The target is a DNA-binding transcriptional regulator of the LysR family, from Actinomycetes.

Target sequence: MNRSFTEETGAGIRLVRGDSPLAGVDTGEADAAVVRGDVPEGAKVRARRLSGERRVAAVARSAPLAARRVLDWAELAGHPLVVNTVTGTARPELWPPEARPQVRCTAGNVDEWVEAIAAGHGVGVAPEAVRRHAHPGVRYIRLKNAPEVPVHVVTPLDGAHPLAVRYAAAAERLLTAPGR

Starting binder: MEEIRIRVGRGNRIHLVITFDDGDQVTFRIDPETAIRIVRRLKRRGIDPLIDADAPLSAEDEALLAELRRIARA

Predicted structure:
């Protein structure tokens, strides 16, 4: 029995943040979604936590930090932070209250975030996969002692696919590395 | 054996479609980085996903599709 959803409707262009994984689940476009970071408060979904994703630092190539091979999470508190306010997974609240980085610059997307870092406005913190956004003025550096980025599979609170638990397990197998 | 498909749509609307032996399907909305990670894992495990597009794509989305296909063949 086939219950796949198709996306190719000609109903017109929606100008909301329709690229969010939750939007696809809310509209029935998909049975589930993978969300990096916290699930929005009040979202009408059930979330299953998967294994987390490591974080990396992003620094200007011109900065003294760029000479480092590895940075400690705690030392980032001494540097201005550039925050992607829309899709970013890092907030100053991830550090203890007495030792938080100051947010000096915000960005609305990854491209702006990378440009701000390259220009020397601060350091960035992101899931390791963000390394694919190469920029000649930015170096990505391994972090130690950083909290992982939470990764969730989300399904609708109502009308979840009957085999969602089985399929969440399959998704976990595909999304996480077995044995590091 | 389940079939695994990655379908690239406009505006980074990427779906992972898993079809099970009994014909049931589950569709996951994923982002480009997750899609790349999945294809790499499947390649390491000797599993060949179907990789296609469900609409005419922008140049940016076409580049992602080509990258996914390249990884699957590497």
């Amino acid at each position: 029995m086939n219950r796949s959803f198709t996306e190719e409707t000609g109903a017109g262009i929606r100008l909301v943040r329709g690229d969010s994984p939750l939007a696809g689940v809310d509209t029935g476009e998909a049975d589930a979604a993978v969300v990096r970071g916290d699930v929005p408060e009040g979202a009408k979904v059930r979330a299953r936590r998967l294994s987390g994703e490591r974080r990396v630092a992003a620094v200007a190539r011109s900065a003294p930090l760029a000479a480092r091979r590895v940075l400690d999470w705690a030392e980032l508190a001494g540097h201005p932070l550039v925050v992607n306010t829309v899709t970013g997974t890092a907030r100053p609240e991830l550090w203890p209250p007495e030792a938080r980085p100051q947010v000096r610059c915000t960005a609305g997307n990854v491209d702006e975030w990378v440009e701000a870092i390259a220009a020397g406005h601060g350091v960035g913190v992101a899931p390791e996969a963000v390394r694919r956004h190469a920029h000649p003025g930015v170096r990505y550096i391994r972090l130690k002692n950083a909290p992982e980025v939470p990764v969730h599979v989300v399904t609708p609170l109502d009308g979840a696919h009957p085999l969602a638990v089985r399929y969440a397990a399959a998704a976990e197998r595909l999304l996480t590395a077995p044995g590091r | 054996m389940e079939e695994i498909r990655i379908r690239v749509g406009r505006g980074n609307r990427i779906h992972l479609v898993i079809t099970f032996d009994d014909g049931d399907q589950v569709t996951f909305r994923i982002d480009p980085e997750t899609a790349i990670r999945i294809v790499r894992r499947l390649k390491r495990r000797g599993i060949d996903p179907l990789i296609d597009a469900d609409a005419p794509l922008s140049a940016e989305d076409e580049a992602l599709l080509a990258e996914l296909r390249r990884i699957a063949r590497a």

Every structure and outcome here is a computed prediction, with no measurement behind it.

The first round gives the binder leucine in place of Gln25, arginine in place of Val26 and leucine in place of Thr27. Computed binding goes down sharply, so the starting design remains the template, the best design so far. In it, Thr27 pairs its backbone with target Asp31 and Ala32, Val26 rests against target Tyr167, and the Gln25 backbone hydrogen-bonds to target His161. The variant cannot be placed reliably, perhaps because this strand pairing is disturbed.

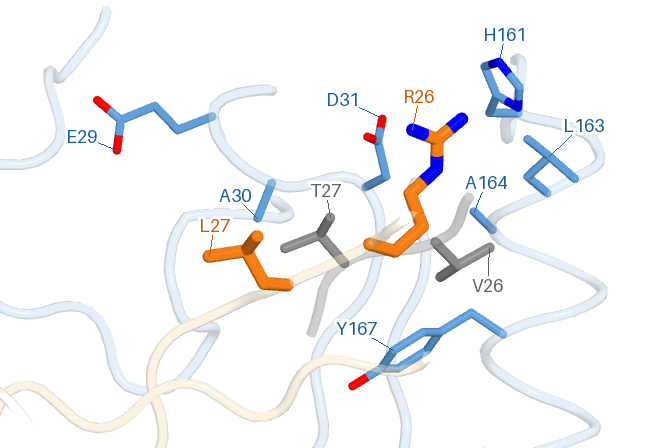
Leucine in place of Thr27 and arginine in place of Val26, with old side chains gray, new ones orange and target residues, including Asp31 and Tyr167, blue. These views use one predicted model apiece and draw its polar contacts as dashes; the text follows the consensus of the predictions, so the two can differ.

With serine in place of Arg29 and alanine in place of Asp31, computed binding falls steeply. The two binder side chains form salt bridges to target Glu29 and Arg36, respectively. Neither replacement is charged, which may explain why no dependable pose emerges.

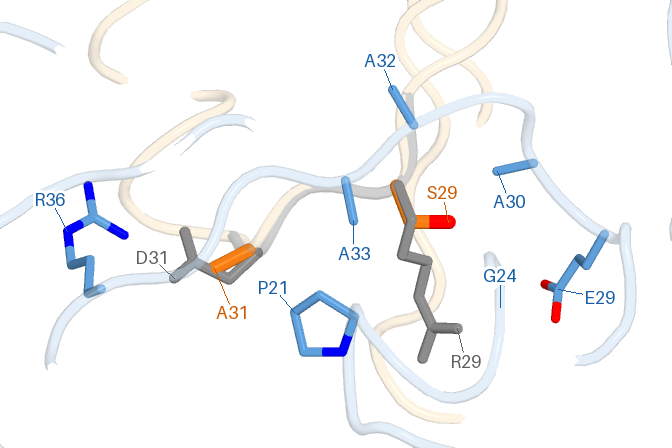
Serine in place of Arg29 and alanine in place of Asp31, laid onto the template's pose beside target Glu29 and Arg36.

Round three puts valine in place of Gly11 and glutamine in place of Arg41, and computed binding goes down. Gly11 has no lasting target contact, whereas Arg41 hydrogen-bonds to the backbone of target Leu174 and Leu175. The variant's position is uncertain, and either a strained loop or lost arginine contacts could be responsible.

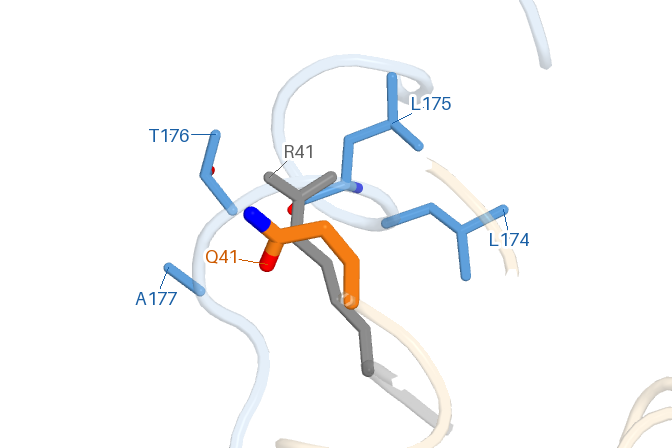
Glutamine in place of Arg41, with target Leu174 to Ala177.

Alanine in place of Pro32 sends computed binding up by a large margin, and this variant becomes the template. The proline only grazes target Arg132, and alanine makes no persistent contact. Elsewhere, binder Ile18 gains packing with target Ala170, and binder Asp24 a hydrogen bond to target Tyr167. The benefit seems indirect, possibly a better seating of the binder once proline leaves the start of its first helix.

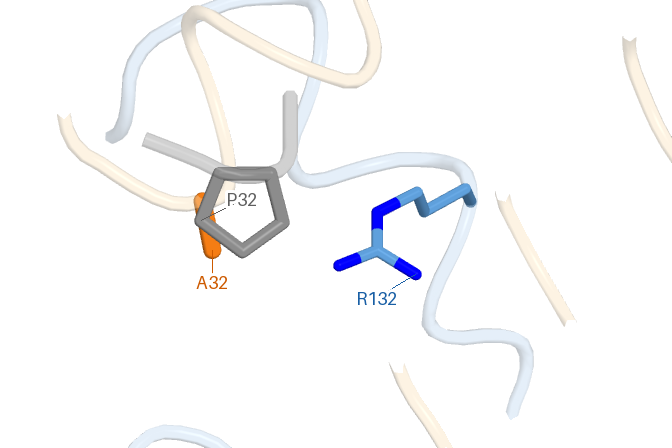
Alanine in place of Pro32, with target Arg132.

Next come valine in place of Ile30 and tryptophan in place of Ile38, and computed binding drops heavily. The isoleucines lie against target Val34 and Leu175, respectively. No convincing complex forms, suggesting that at least one of these hydrophobic contacts is sensitive to size.

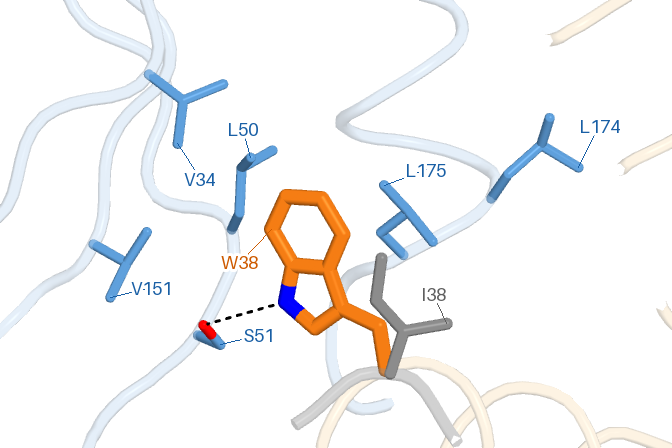
Tryptophan in place of Ile38, with target Val34, Leu174 and Leu175.

Round six combines isoleucine in place of Asp24, leucine in place of Arg29 and methionine in place of Ile30. Computed binding goes far down, and the pose is unresolved. Hydrocarbon side chains cannot reproduce the salt bridges from Asp24 to target Arg166 or from Arg29 to target Glu29. That is a plausible cause, though methionine might also fit poorly against target Val34.

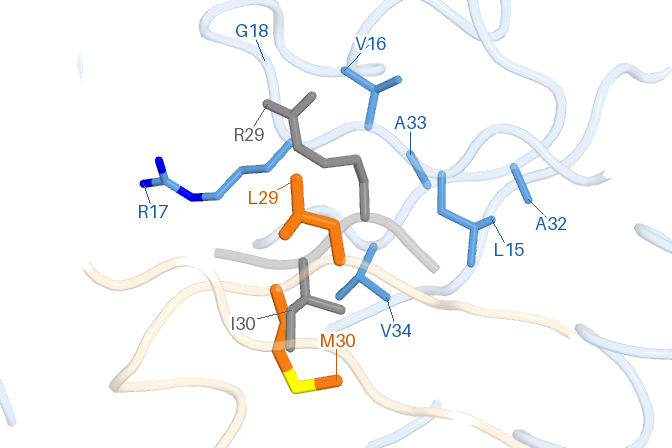
Leucine in place of Arg29 and methionine in place of Ile30, with target Ala32 to Val34.

Asparagine in place of Arg41 leaves computed binding about level, and the template stays. The shorter amide keeps the hydrogen bonds to the backbone of target Leu174 and Leu175, loses the one to target Ala177 and touches target Pro178. Positive charge appears dispensable here.

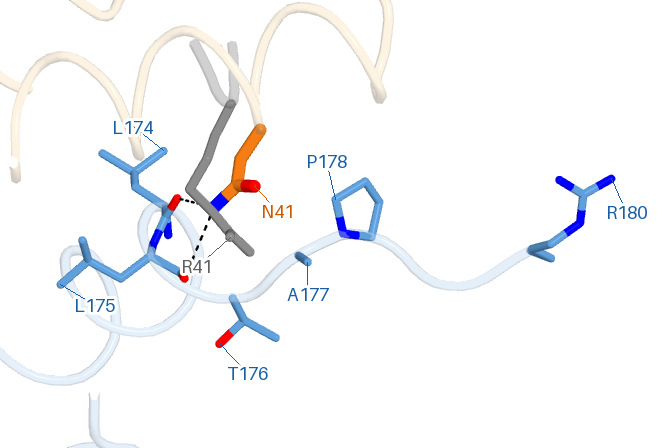
Asparagine in place of Arg41, with target Leu174 to Pro178.

With tryptophan in place of Arg41, computed binding goes down greatly. The ring lies on target Leu174 but makes none of the backbone hydrogen bonds. The binder shifts, and its Ile4 and Leu16 lose contact with that leucine. Set beside asparagine, this suggests that the site needs a hydrogen-bond donor without a bulky ring.

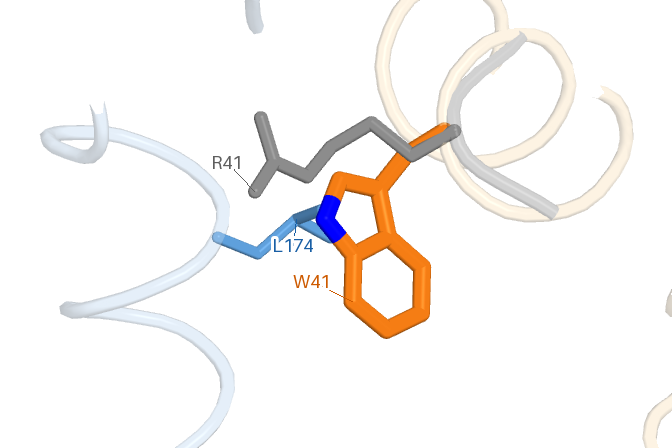
Tryptophan in place of Arg41 beside target Leu174, with the old binder laid onto the new pose.

Round nine brings phenylalanine in place of Met1 and glutamate in place of Arg29, and computed binding plunges. Met1 has no stable partner on the target, but Arg29 pairs with target Glu29 and hydrogen-bonds to the backbone of target Asp19 and Ser20. Charge reversal is the likelier culprit, although the variant has no trustworthy pose to confirm it.

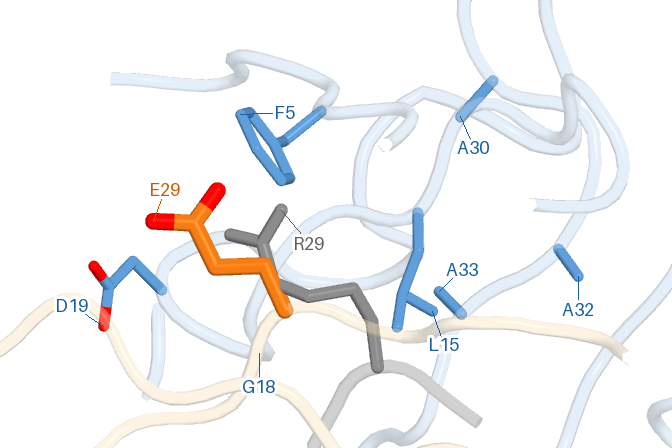
Glutamate in place of Arg29, with target Asp19, Ala30 and Ala32.

Leucine in place of Phe28, together with proline in place of Glu33, takes computed binding far down. The phenyl ring spans target Ala32, Ala33, Tyr167 and Ala171, of which leucine reaches only Ala32. Proline touches target Ala129 but gives up the salt bridge to target Arg132. Either loss could matter.

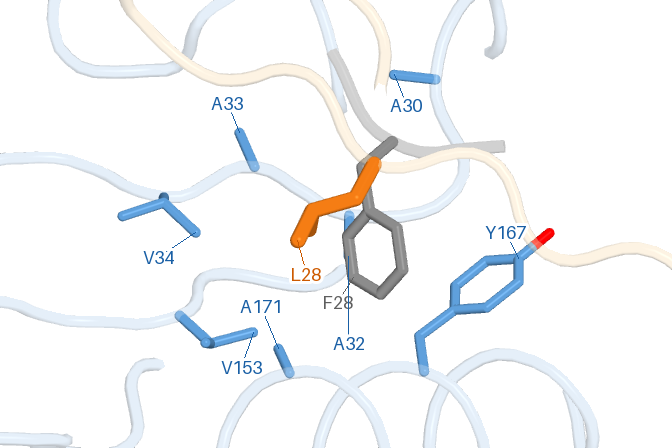
Leucine in place of Phe28, with target Ala32, Tyr167 and Ala171.

Round eleven sets phenylalanine in place of His15, aspartate in place of Glu33 and asparagine in place of Arg41. Computed binding goes up, and all three mutations enter the template. Phe15 still leans on target Glu29, though without histidine's hydrogen bond. Asp33 forms salbridges to both target Arg36 and Arg132, where glutamate bridges only the latter, and Asn41 keeps the bonds to the backbone of target Leu174 and Leu175. Since asparagine alone is neutral, the added salt bridge is an attractive explanation, but no variant isolates it.

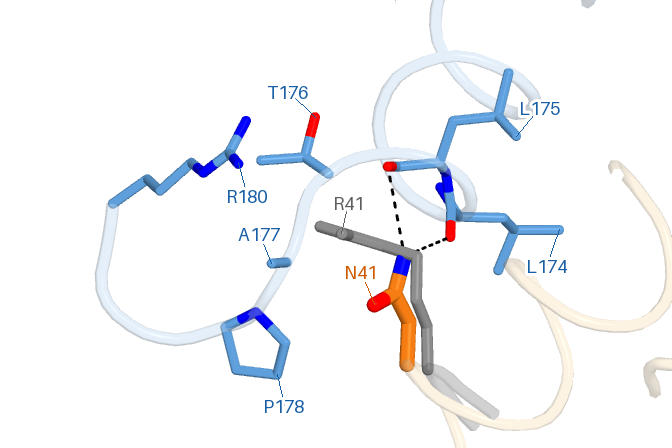
Asparagine in place of Arg41, with target Leu174, Leu175 and Pro178.

Alanine in place of Arg44 barely moves computed binding and is not carried forward. Both side chains touch target Pro178, so arginine's length and charge seem to add little.

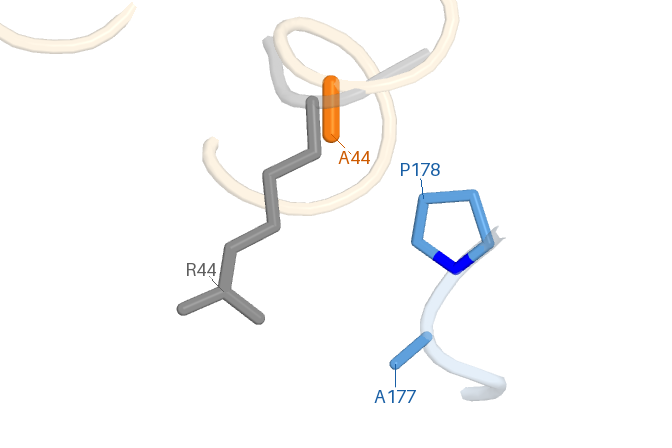
Alanine in place of Arg44, with target Ala177 and Pro178.

The next round has serine in place of Gln25, lysine in place of Thr27 and tyrosine in place of Phe28. Computed binding falls a long way, leaving no well-defined complex. In the template, Gln25 only brushes the target, Thr27 sits against target Ala30, and Phe28 fills a hydrophobic patch that now includes target Val153. A buried hydroxyl, or a long charged side chain on the paired strand, could be hard to accommodate.

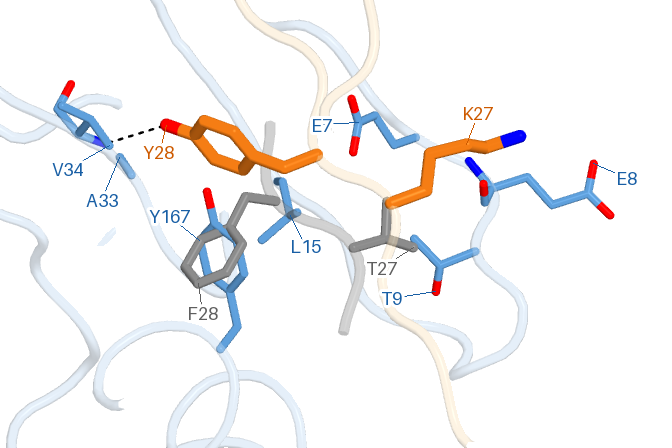
Tyrosine in place of Phe28 and lysine in place of Thr27, with target Ala33, Val34 and Tyr167.

With tyrosine in place of Arg45, computed binding holds roughly steady and the template is unchanged. Like arginine, tyrosine contacts target Pro178 and hydrogen-bonds to the backbone of target Thr176. The bond to the backbone of target Arg173 disappears at no evident cost.

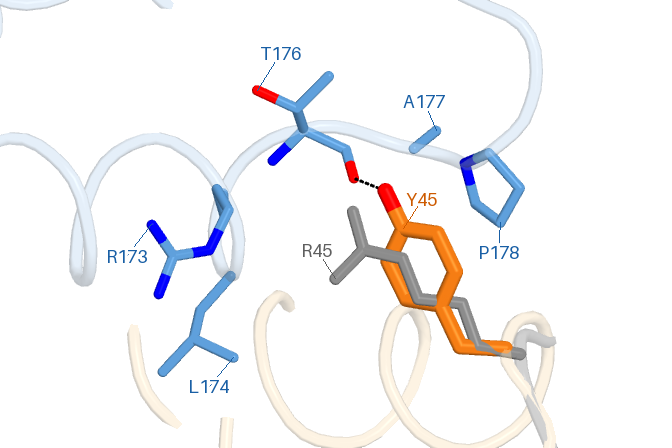
Tyrosine in place of Arg45, with target Arg173, Thr176 and Pro178.

Valine in place of Ile36 and glutamine in place of Arg45 raise computed binding, and both join the template. Valine keeps the packing against target Arg132, while glutamine stays on target Pro178 without arginine's backbone hydrogen bonds. Binder Asp31 and Asp33 gain packing with target Arg36 and Val130, respectively. Removing a positive charge near target Arg173 may help, but the contacts do not settle the cause.

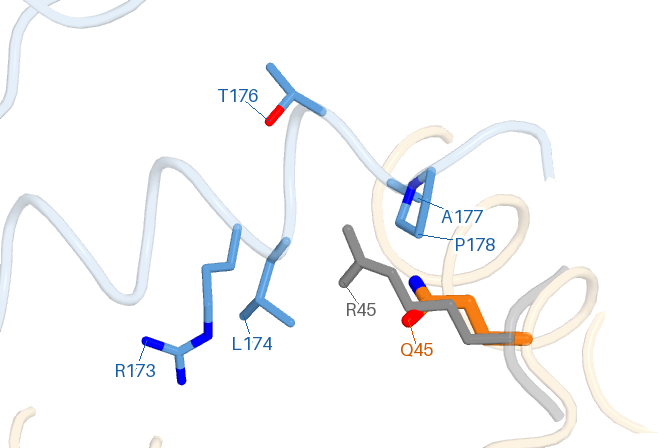
Glutamine in place of Arg45, with target Arg173 and Pro178.

Round sixteen puts glutamine in place of Glu2 and aspartate in place of Phe20, and computed binding goes down. Gln2 loses the salt bridge to target Arg173. Phe20 covers target Arg166, Tyr167 and Ala170, whereas aspartate touches only the tyrosine, and binder Asp22 and Asp24 lose their salt bridges to target Arg166. Both packing and charge pairing may contribute to the decline.

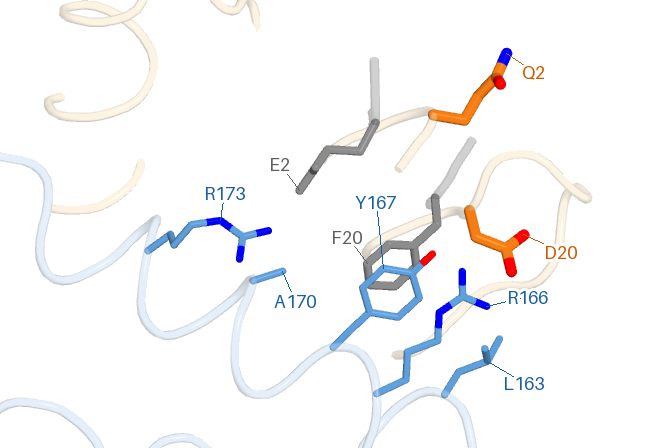
Aspartate in place of Phe20 and glutamine in place of Glu2, with target Arg166, Tyr167 and Arg173.

The best design is the template from round fifteen, carrying Phe15, Ala32, Asp33, Val36, Asn41 and Gln45. Its interface is confidently modelled, and its computed binding is far above that of the start.

Final binder: MEEIRIRVGRGNRIFLVITFDDGDQVTFRIDADTAVRIVRNLKRQGIDPLIDADAPLSAEDEALLAELRRIARA

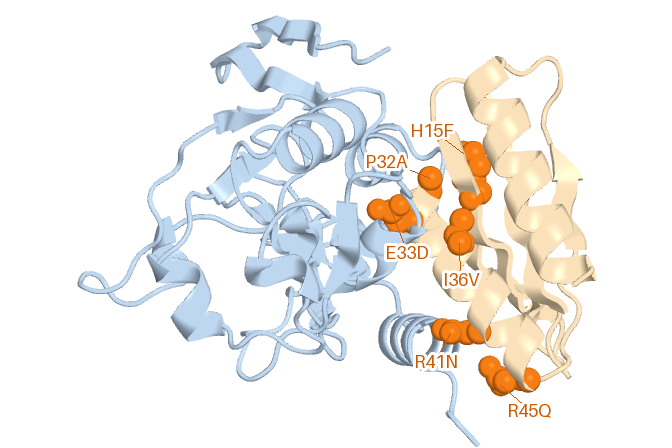
The final complex, with the target pale blue, the binder pale orange and side chains that differ from the start as orange spheres.

The predictions favor a binder whose strand pairs, through Thr27 and Arg29, with the backbone of target Asp31, Ala32 and Val34. Around it they favor hydrophobic side chains: phenylalanines at 20 and 28 against target Tyr167, and isoleucines at 30 and 38 against target Val34 and Leu175. Complementary charges complete the site, with binder Arg29 facing target Glu29, acids at 31 and 33 facing target Arg36 and Arg132, and acids at 2, 22 and 24 facing target Arg173 and Arg166.

Single mutations give the clearest preferences: alanine over proline at binder position 32, arginine or asparagine over tryptophan at 41, and latitude at 44 and 45. Combined mutations argue, less directly, against replacing Arg29 or Phe28, enlarging Ile38, or adding positive charge at 26 or 27.